Designing a minibinder against Replication protein A

The target is Replication protein A from Alphaproteobacteria.

Target sequence: MDMQARHTLTASERSRLLPFVVSSGEISPRDQRDLMERPFFSLSKTKRTTPILYAAGDTRVEVFGMPEHGMATIWDADVLIWAASQIVEAENLGLTTSRFLRFTPYQLLTGIGRQTGARDYGLLRAALARLQSTVVATTIRNGQNWRRQQFSWISEGIKEYTAH

Starting binder: MSEWEIELSEAFHKFVKDFDPATLEVLKYTLSILRANRDFHRRRRSRRYRRFVRRVFRIFLRLFPRLWRRRDR

Structure prediction before any mutation:
Amino acid sequence: MDMQARHTLTASERSRLLPFVVSSGEISPRDQRDLMERPFFSLSKTKRTTPILYAAGDTRVEVFGMPEHGMATIWDADVLIWAASQIVEAENLGLTTSRFLRFTPYQLLTGIGRQTGARDYGLLRAALARLQSTVVATTIRNGQNWRRQQFSWISEGIKEYTAH
Amino acid sequence: MSEWEIELSEAFHKFVKDFDPATLEVLKYTLSILRANRDFHRRRRSRRYRRFVRRVFRIFLRLFPRLWRRRDR
């Protein structure tokens, strides 16, 4: 795969924009399918330090984790899906929603079918930290230029409120 | 009882508001199957496991054009 970035690039700029995801025509059809099987999340329970890279046609997707926290995993995606469910449900009921989601850890863990002990609260904190620190970068051709967008799943980490 | 608050990213919030409920349910189901079958297929390279991984990836990838809006349209 070769993604062209700009019509006036220098050789140095071109080399920085070319993804090192797929080697030359030495890649077999089976290897190409393996590259297409890289999700937005790590599939390993152990910390992942290697970026997820995907490139096809006009689209490039890269997923980077921070060394301290590790990359968000497919198990962490349950948190995102739960959050999405809360938003969709509230909007279906005619409620106004926002990016700020307030919940108890018990509610969330129960909602995704996990245990609710002290250890599980710690695991949830770690999951949220991974979701906050994992960056998804997309690069899509727009006419003669490549446009890049980066985002994390969570912009701000946990704020805690204790009630009497 | 302690309450937690998080701020979802603008990209994710926009992403979710464009989900239809059926797509969200397919994603939930596919993730549950992917996790349940992981150990049965050793090394995560089995044809069945790869099929589920591709399904999750395609669902998310389908939504990136919506995140990349063009002002001229």

All structures and outcomes here come from comparing computed predictions, not from measurement.

1. Problem: Verdict on the binder mutations L8A and F12G? Solution: Strongly detrimental to predicted binding. In the starting design, L8 rests against the target's A83 and R99, and F12, in the first helix, against its L80 and W153. With both trimmed, the candidate has no reliable placement, suggesting that hydrophobic bulk matters at one or both sites. The start remains the incumbent, the best design so far.

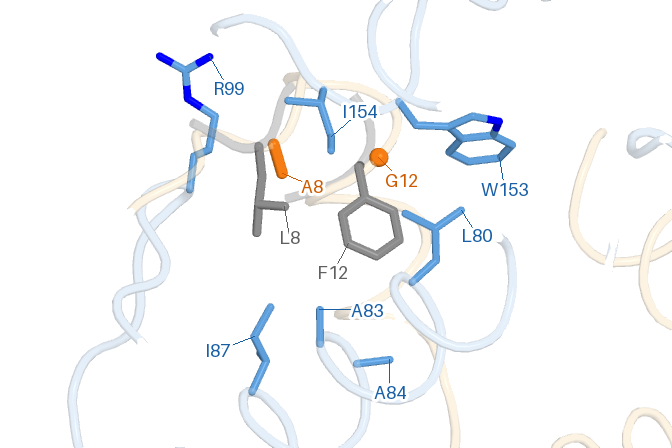
L8A and F12G near target L80, A83, R99 and W153, with old side chains gray, new ones orange and target residues blue. Only one of the repeated predictions is pictured each time, with dashes for its possible hydrogen bonds; the description keeps to bonds found in a majority of the models.

2. Problem: Do W4R, R44T, R50L and F64L leave predicted binding intact? Solution: No, they impair it severely, and no dependable binding arrangement emerges. In the incumbent, W4 projects from the binder's strand into a largely hydrophobic target patch including F103, P105, L124 and L128. A charged arginine probably suits that patch poorly, although any of the four mutations could contribute.

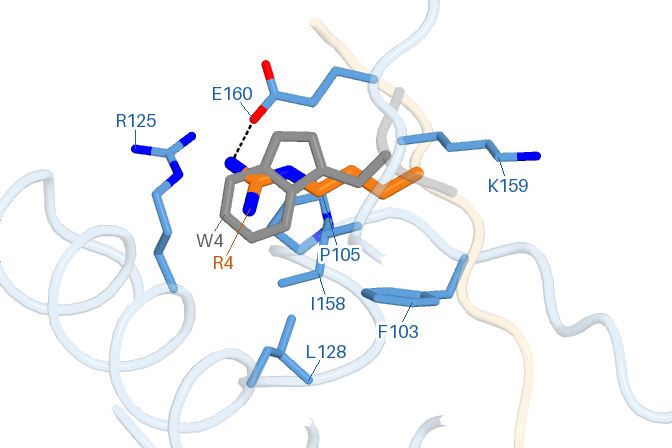
W4R among target F103, P105, L128 and I158.

3. Problem: Suppose E5S and F57M are introduced. What happens to predicted binding? Solution: Probably little change, so the incumbent stays. Serine gives up E5's salt bridge to target R102 but keeps the strand's backbone hydrogen bond to K159. In the third helix, methionine retains target P39 while losing F40 and Y54. Neither original side chain appears essential in this arrangement.

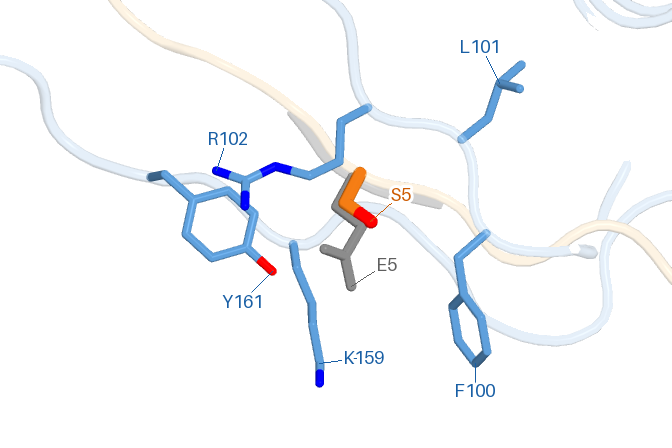
E5S beside target F100, R102, K159 and Y161.

4. Problem: Is the candidate with H13V, L27W, R50Q and W68N predicted to bind worse than the incumbent? Solution: No, it is about equivalent, and is set aside. Binder positions 13, 27 and 50 all loosen their contacts. N68 loses tryptophan's packing against target R147 and Q149, but hydrogen-bonds to T138, which may partly compensate.

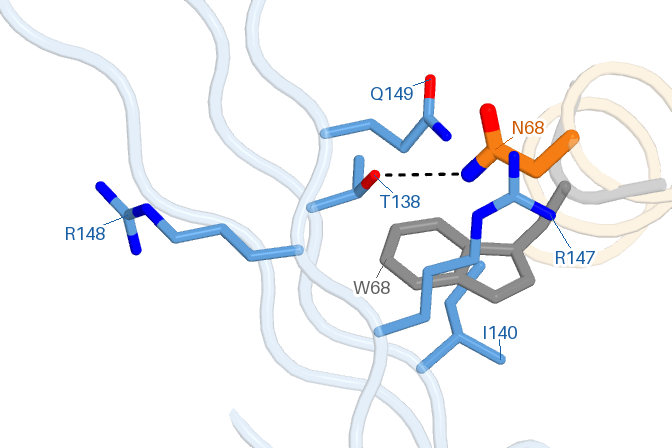
W68N near target T138, I140, R147 and Q149.

5. Problem: Verdict on E5V with R70P? Solution: Neutral in the prediction, so neither is kept. Valine, well suited to strands, lies against target F100, R102 and Y161 and preserves the backbone bond to K159. Again the salt bridge looks dispensable. Binder position 70 has no lasting contact before or after.

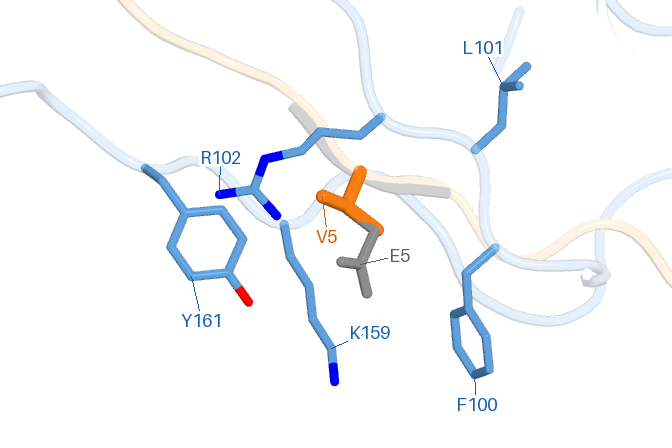
E5V beside target F100, R102 and Y161.

6. Problem: Do F12I, R35N, R50E and F64M leave predicted binding intact? Solution: No, they impair it and are dropped. The binder shifts: position 12 loses target L80, position 35 its salt bridge to D78, and position 50 its contact with E37. Of the mostly nonpolar target cluster around F64, methionine keeps only F151. These losses plausibly add up, but none is tested alone.

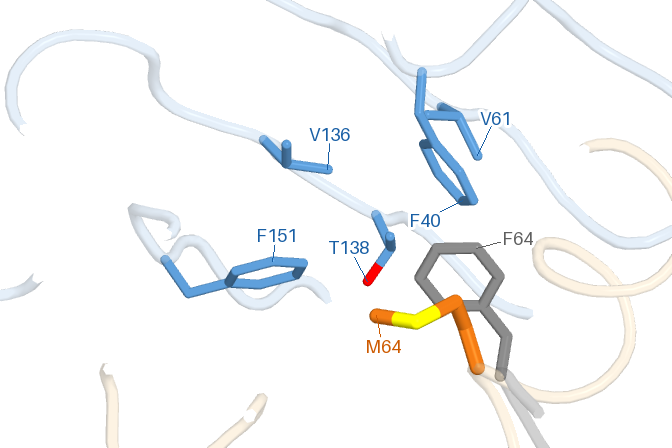
F64M among target F40, V61, V136, T138 and F151.

7. Problem: Suppose L24R and L34I enter the second helix. What happens to predicted binding? Solution: It improves greatly, and this candidate becomes the incumbent. The binder settles differently. R24 trades leucine's contacts with target I81 and S85 for V88 and a salt bridge to E91, while I34 moves from target I74 to D78, I81 and I112. The gain may come from either mutation or from the repositioning as a whole.

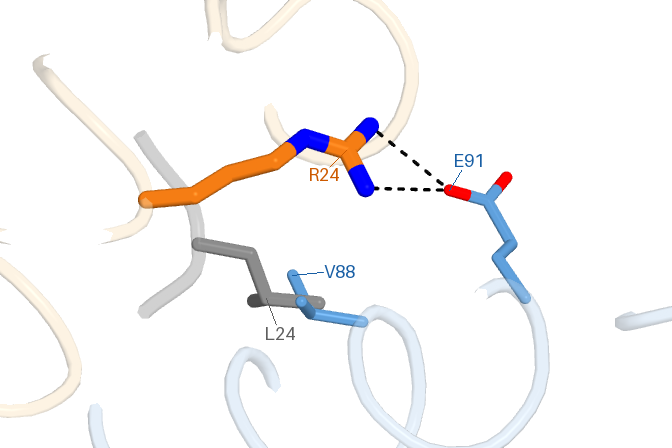
L24R near target V88 and E91, with the old binder overlaid on the new pose.

8. Problem: Is the E5W, L8D candidate predicted to bind worse than the incumbent? Solution: Yes, it is worse. W5 keeps glutamate's packing partners but loses the salt bridge to target R102. D8 retains the backbone bond to target R99 but leaves A83. Since position 5 tolerates earlier substitutions, the likelier cause is a charge in leucine's nonpolar seat.

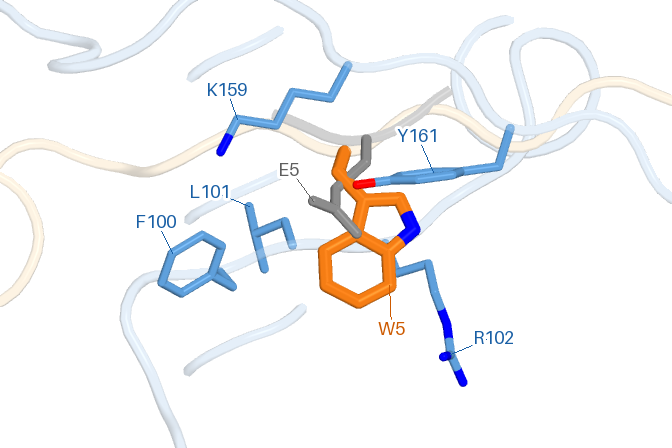
E5W beside target F100, R102 and Y161.

9. Problem: Verdict on K28E with L31S? Solution: Strongly detrimental to predicted binding, so both are discarded. E28 gains a hydrogen bond to target N92, but the small, polar S31 loses leucine's hold on target I81. The binder shifts, and its I34 also leaves I81. The second helix seems to need that hydrophobic contact, though the charge reversal could also hurt.

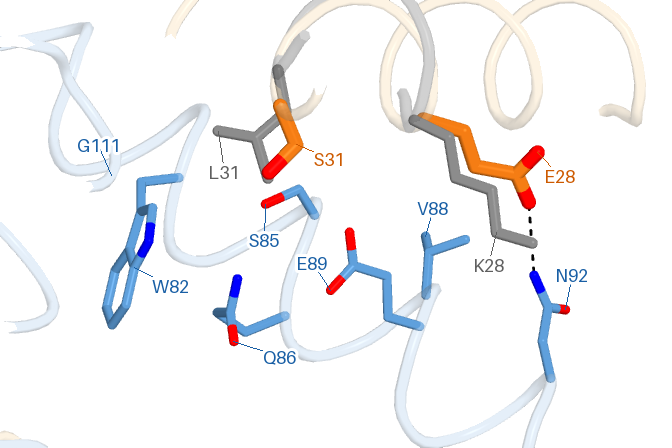
L31S and K28E near target W82, S85, E89 and N92.

10. Problem: Do L8G and F57V leave predicted binding intact? Solution: No, they impair it. In the incumbent, F57 now nestles among target F40, F41, A77, L80, I81 and W153, whereas valine only grazes F40. G8 keeps just its backbone bond to target R99, and the binder moves. Both mutations remove hydrophobic packing, and either could explain the decline.

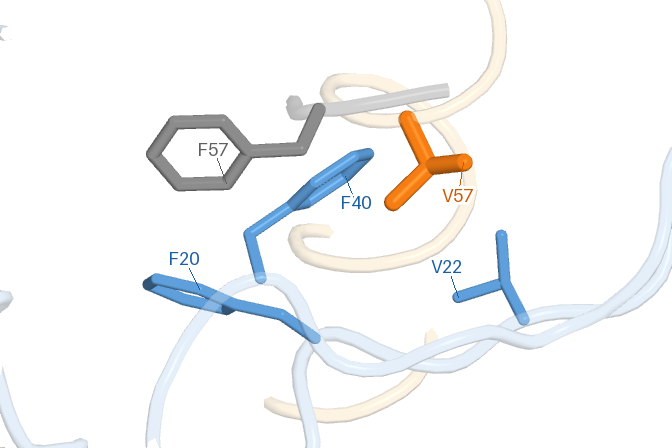
F57V with target F20, V22 and F40, the old binder overlaid on the new pose.

11. Problem: Suppose I6L and S9V are introduced. What happens to predicted binding? Solution: Probably very little, and the incumbent stands. L6 stays against target L101 and F103 but loses L128, I154 and I158. V9 gives up serine's side-chain hydrogen bonds and gains contact with target F151. Both keep their backbone pairing, which may explain the tolerance.

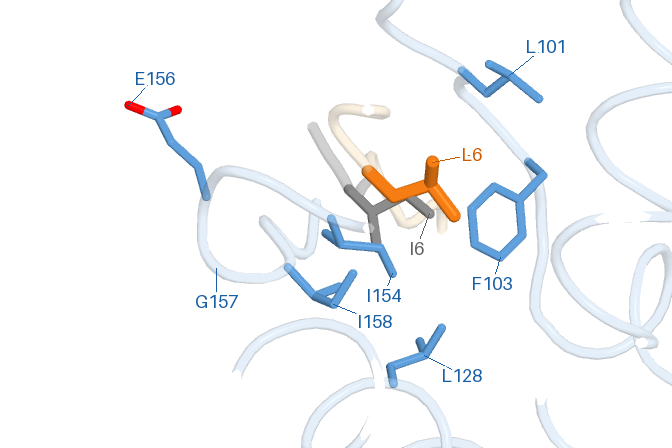
I6L among target L101, F103, L128 and I158.

12. Problem: Is the A11T, F64L candidate predicted to bind worse than the incumbent? Solution: No, it is better, and becomes the incumbent. T11 touches target F151, as alanine does. L64 keeps target T138 and exchanges F151 for F40, while binder W68 gains I140. Leucine may fit the repositioned helix better, but its effect cannot be separated from threonine's.

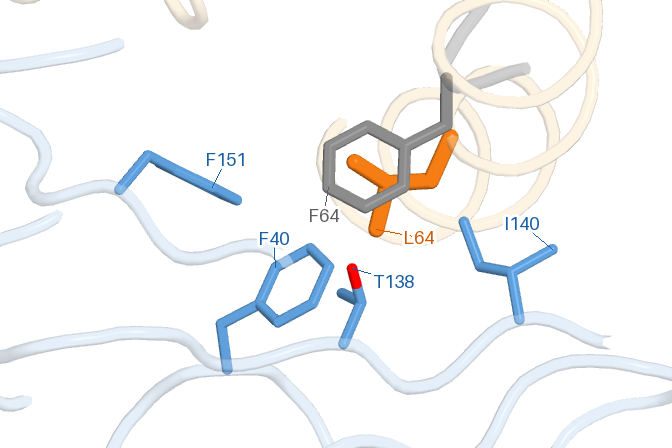
F64L among target F40, T138, I140 and F151.

13. Problem: Verdict on L8Y with V26M? Solution: Neutral for predicted binding, so neither is adopted. Y8 leaves target A83 but lies against I87, R99 and L101 and hydrogen-bonds to the S98 backbone. Binder position 26 makes no persistent contact. Set beside the alanine, aspartate and glycine candidates, this suggests that position 8 prefers a large, uncharged side chain.

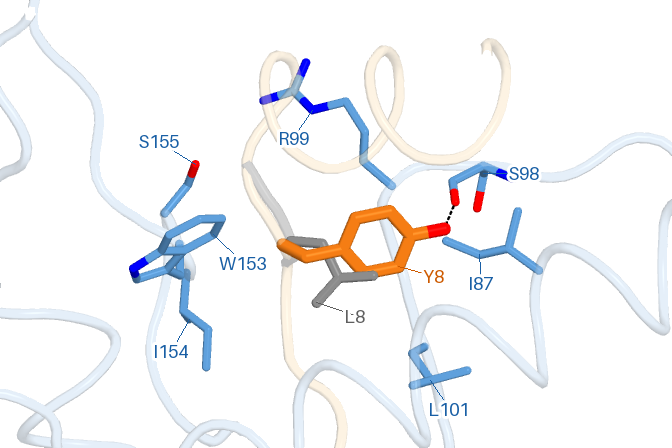
L8Y near target I87, S98, R99 and L101.

14. Problem: Do R24V and R50E leave predicted binding intact? Solution: Yes, essentially untouched, and the incumbent remains. V24 keeps target V88 but loses the E91 salt bridge, while E50 gives up only a glancing contact with I74. That bridge therefore seems unnecessary here, a caution against crediting it for the gain in candidate 7.

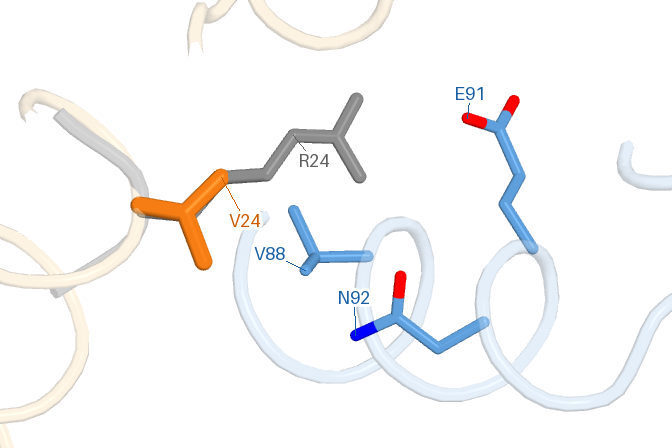
R24V near target V88, E91 and N92.

15. Problem: Suppose E7N and R58Y are introduced. What happens to predicted binding? Solution: Probably little change, and neither carries forward. N7 replaces the salt bridge to target R99 with a hydrogen bond, and sheds both a like-charge encounter and a backbone bond with E156. Y58 finds target L35 and M36, where arginine merely brushes E37. Gains and losses may cancel.

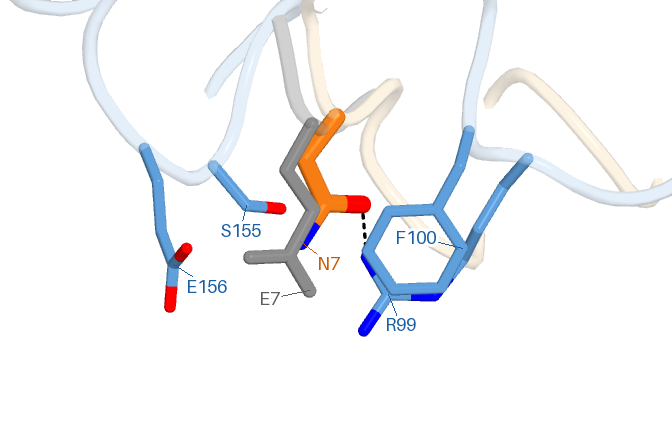
E7N beside target R99, F100, S155 and E156.

16. Problem: Is the candidate with R35Y, F57M, W68T and D72L predicted to bind worse than the incumbent? Solution: Yes, it is worse. M57 keeps only F41 and I81 of the target pocket, Y35 loosens from G111 and I112, and T68 loses T138, I140 and Q149. Binder position 72 stays unengaged. F57M is tolerated in candidate 3, but that precedes the move into this pocket, so it may now share the blame.

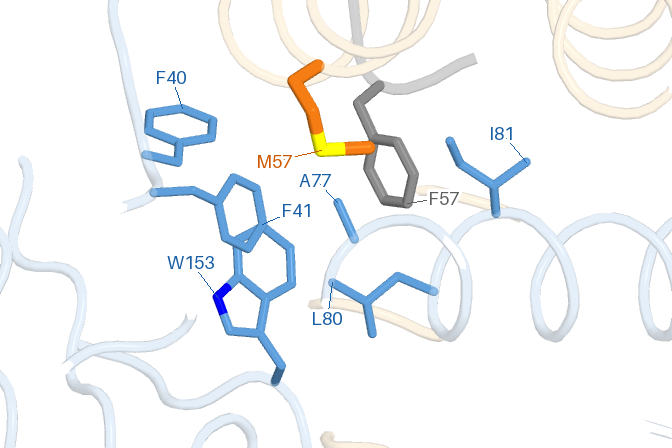
F57M among target F40, F41, A77, L80, I81 and W153.

17. Problem: Verdict on S2I, E7R, R54L and D72N? Solution: Beneficial to predicted binding, and all four are kept. R7 turns a like-charge encounter with target E156 into a salt bridge, although it now sits near the positive R99. L54 settles against target P39 and I74, where arginine has only marginal contacts elsewhere. N72 reaches target R147, while I2 loses serine's hydrogen bond to E160. The new charge pairing and packing may both help, but neither is isolated.

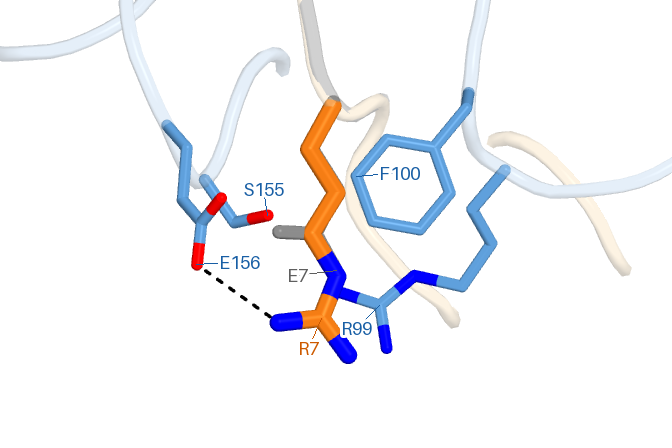
E7R beside target R99, F100, S155 and E156.

Candidate 17 is the best overall, with a confidently modelled interface and far better predicted binding than the start. It carries S2I, E7R, A11T, L24R, L34I, R54L, F64L and D72N.

Final binder: MIEWEIRLSETFHKFVKDFDPATREVLKYTLSIIRANRDFHRRRRSRRYRRFVLRVFRIFLRLLPRLWRRRNR

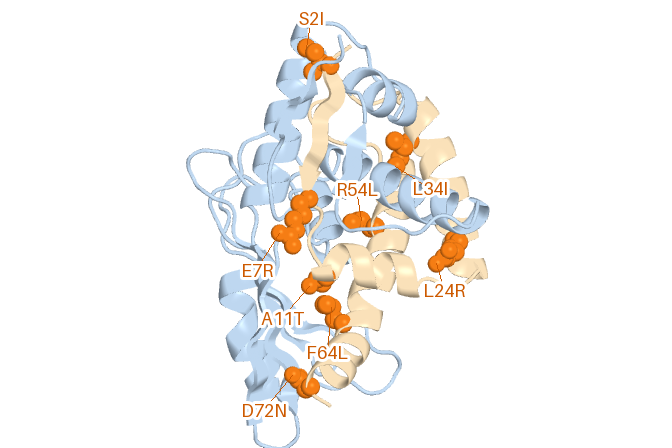
The final complex, with the target pale blue, the binder pale orange and side chains that differ from the start as orange spheres.

What does this target want from a binder? Every candidate combines mutations, so the answers are inferences. The predictions favor a strand around binder positions 3 to 7 that pairs with the target's backbone, with tryptophan at 4 and an aliphatic residue at 6 against target F103. Position 5 is permissive, arginine at 7 can pair with target E156, and position 8 suits leucine or tyrosine.

On the binder's helices, the predictions favor hydrophobic coverage: phenylalanines at 12 and 57 against target L80 and W153, aliphatic residues at 31 and 34 over target I81, and leucines at 54 and 64. The salt bridges from binder positions 5 and 24 appear optional. What the predictions discourage is charge at 4 or 8, a small polar residue at 31, and shrinking the side chains at 8, 12 or 57.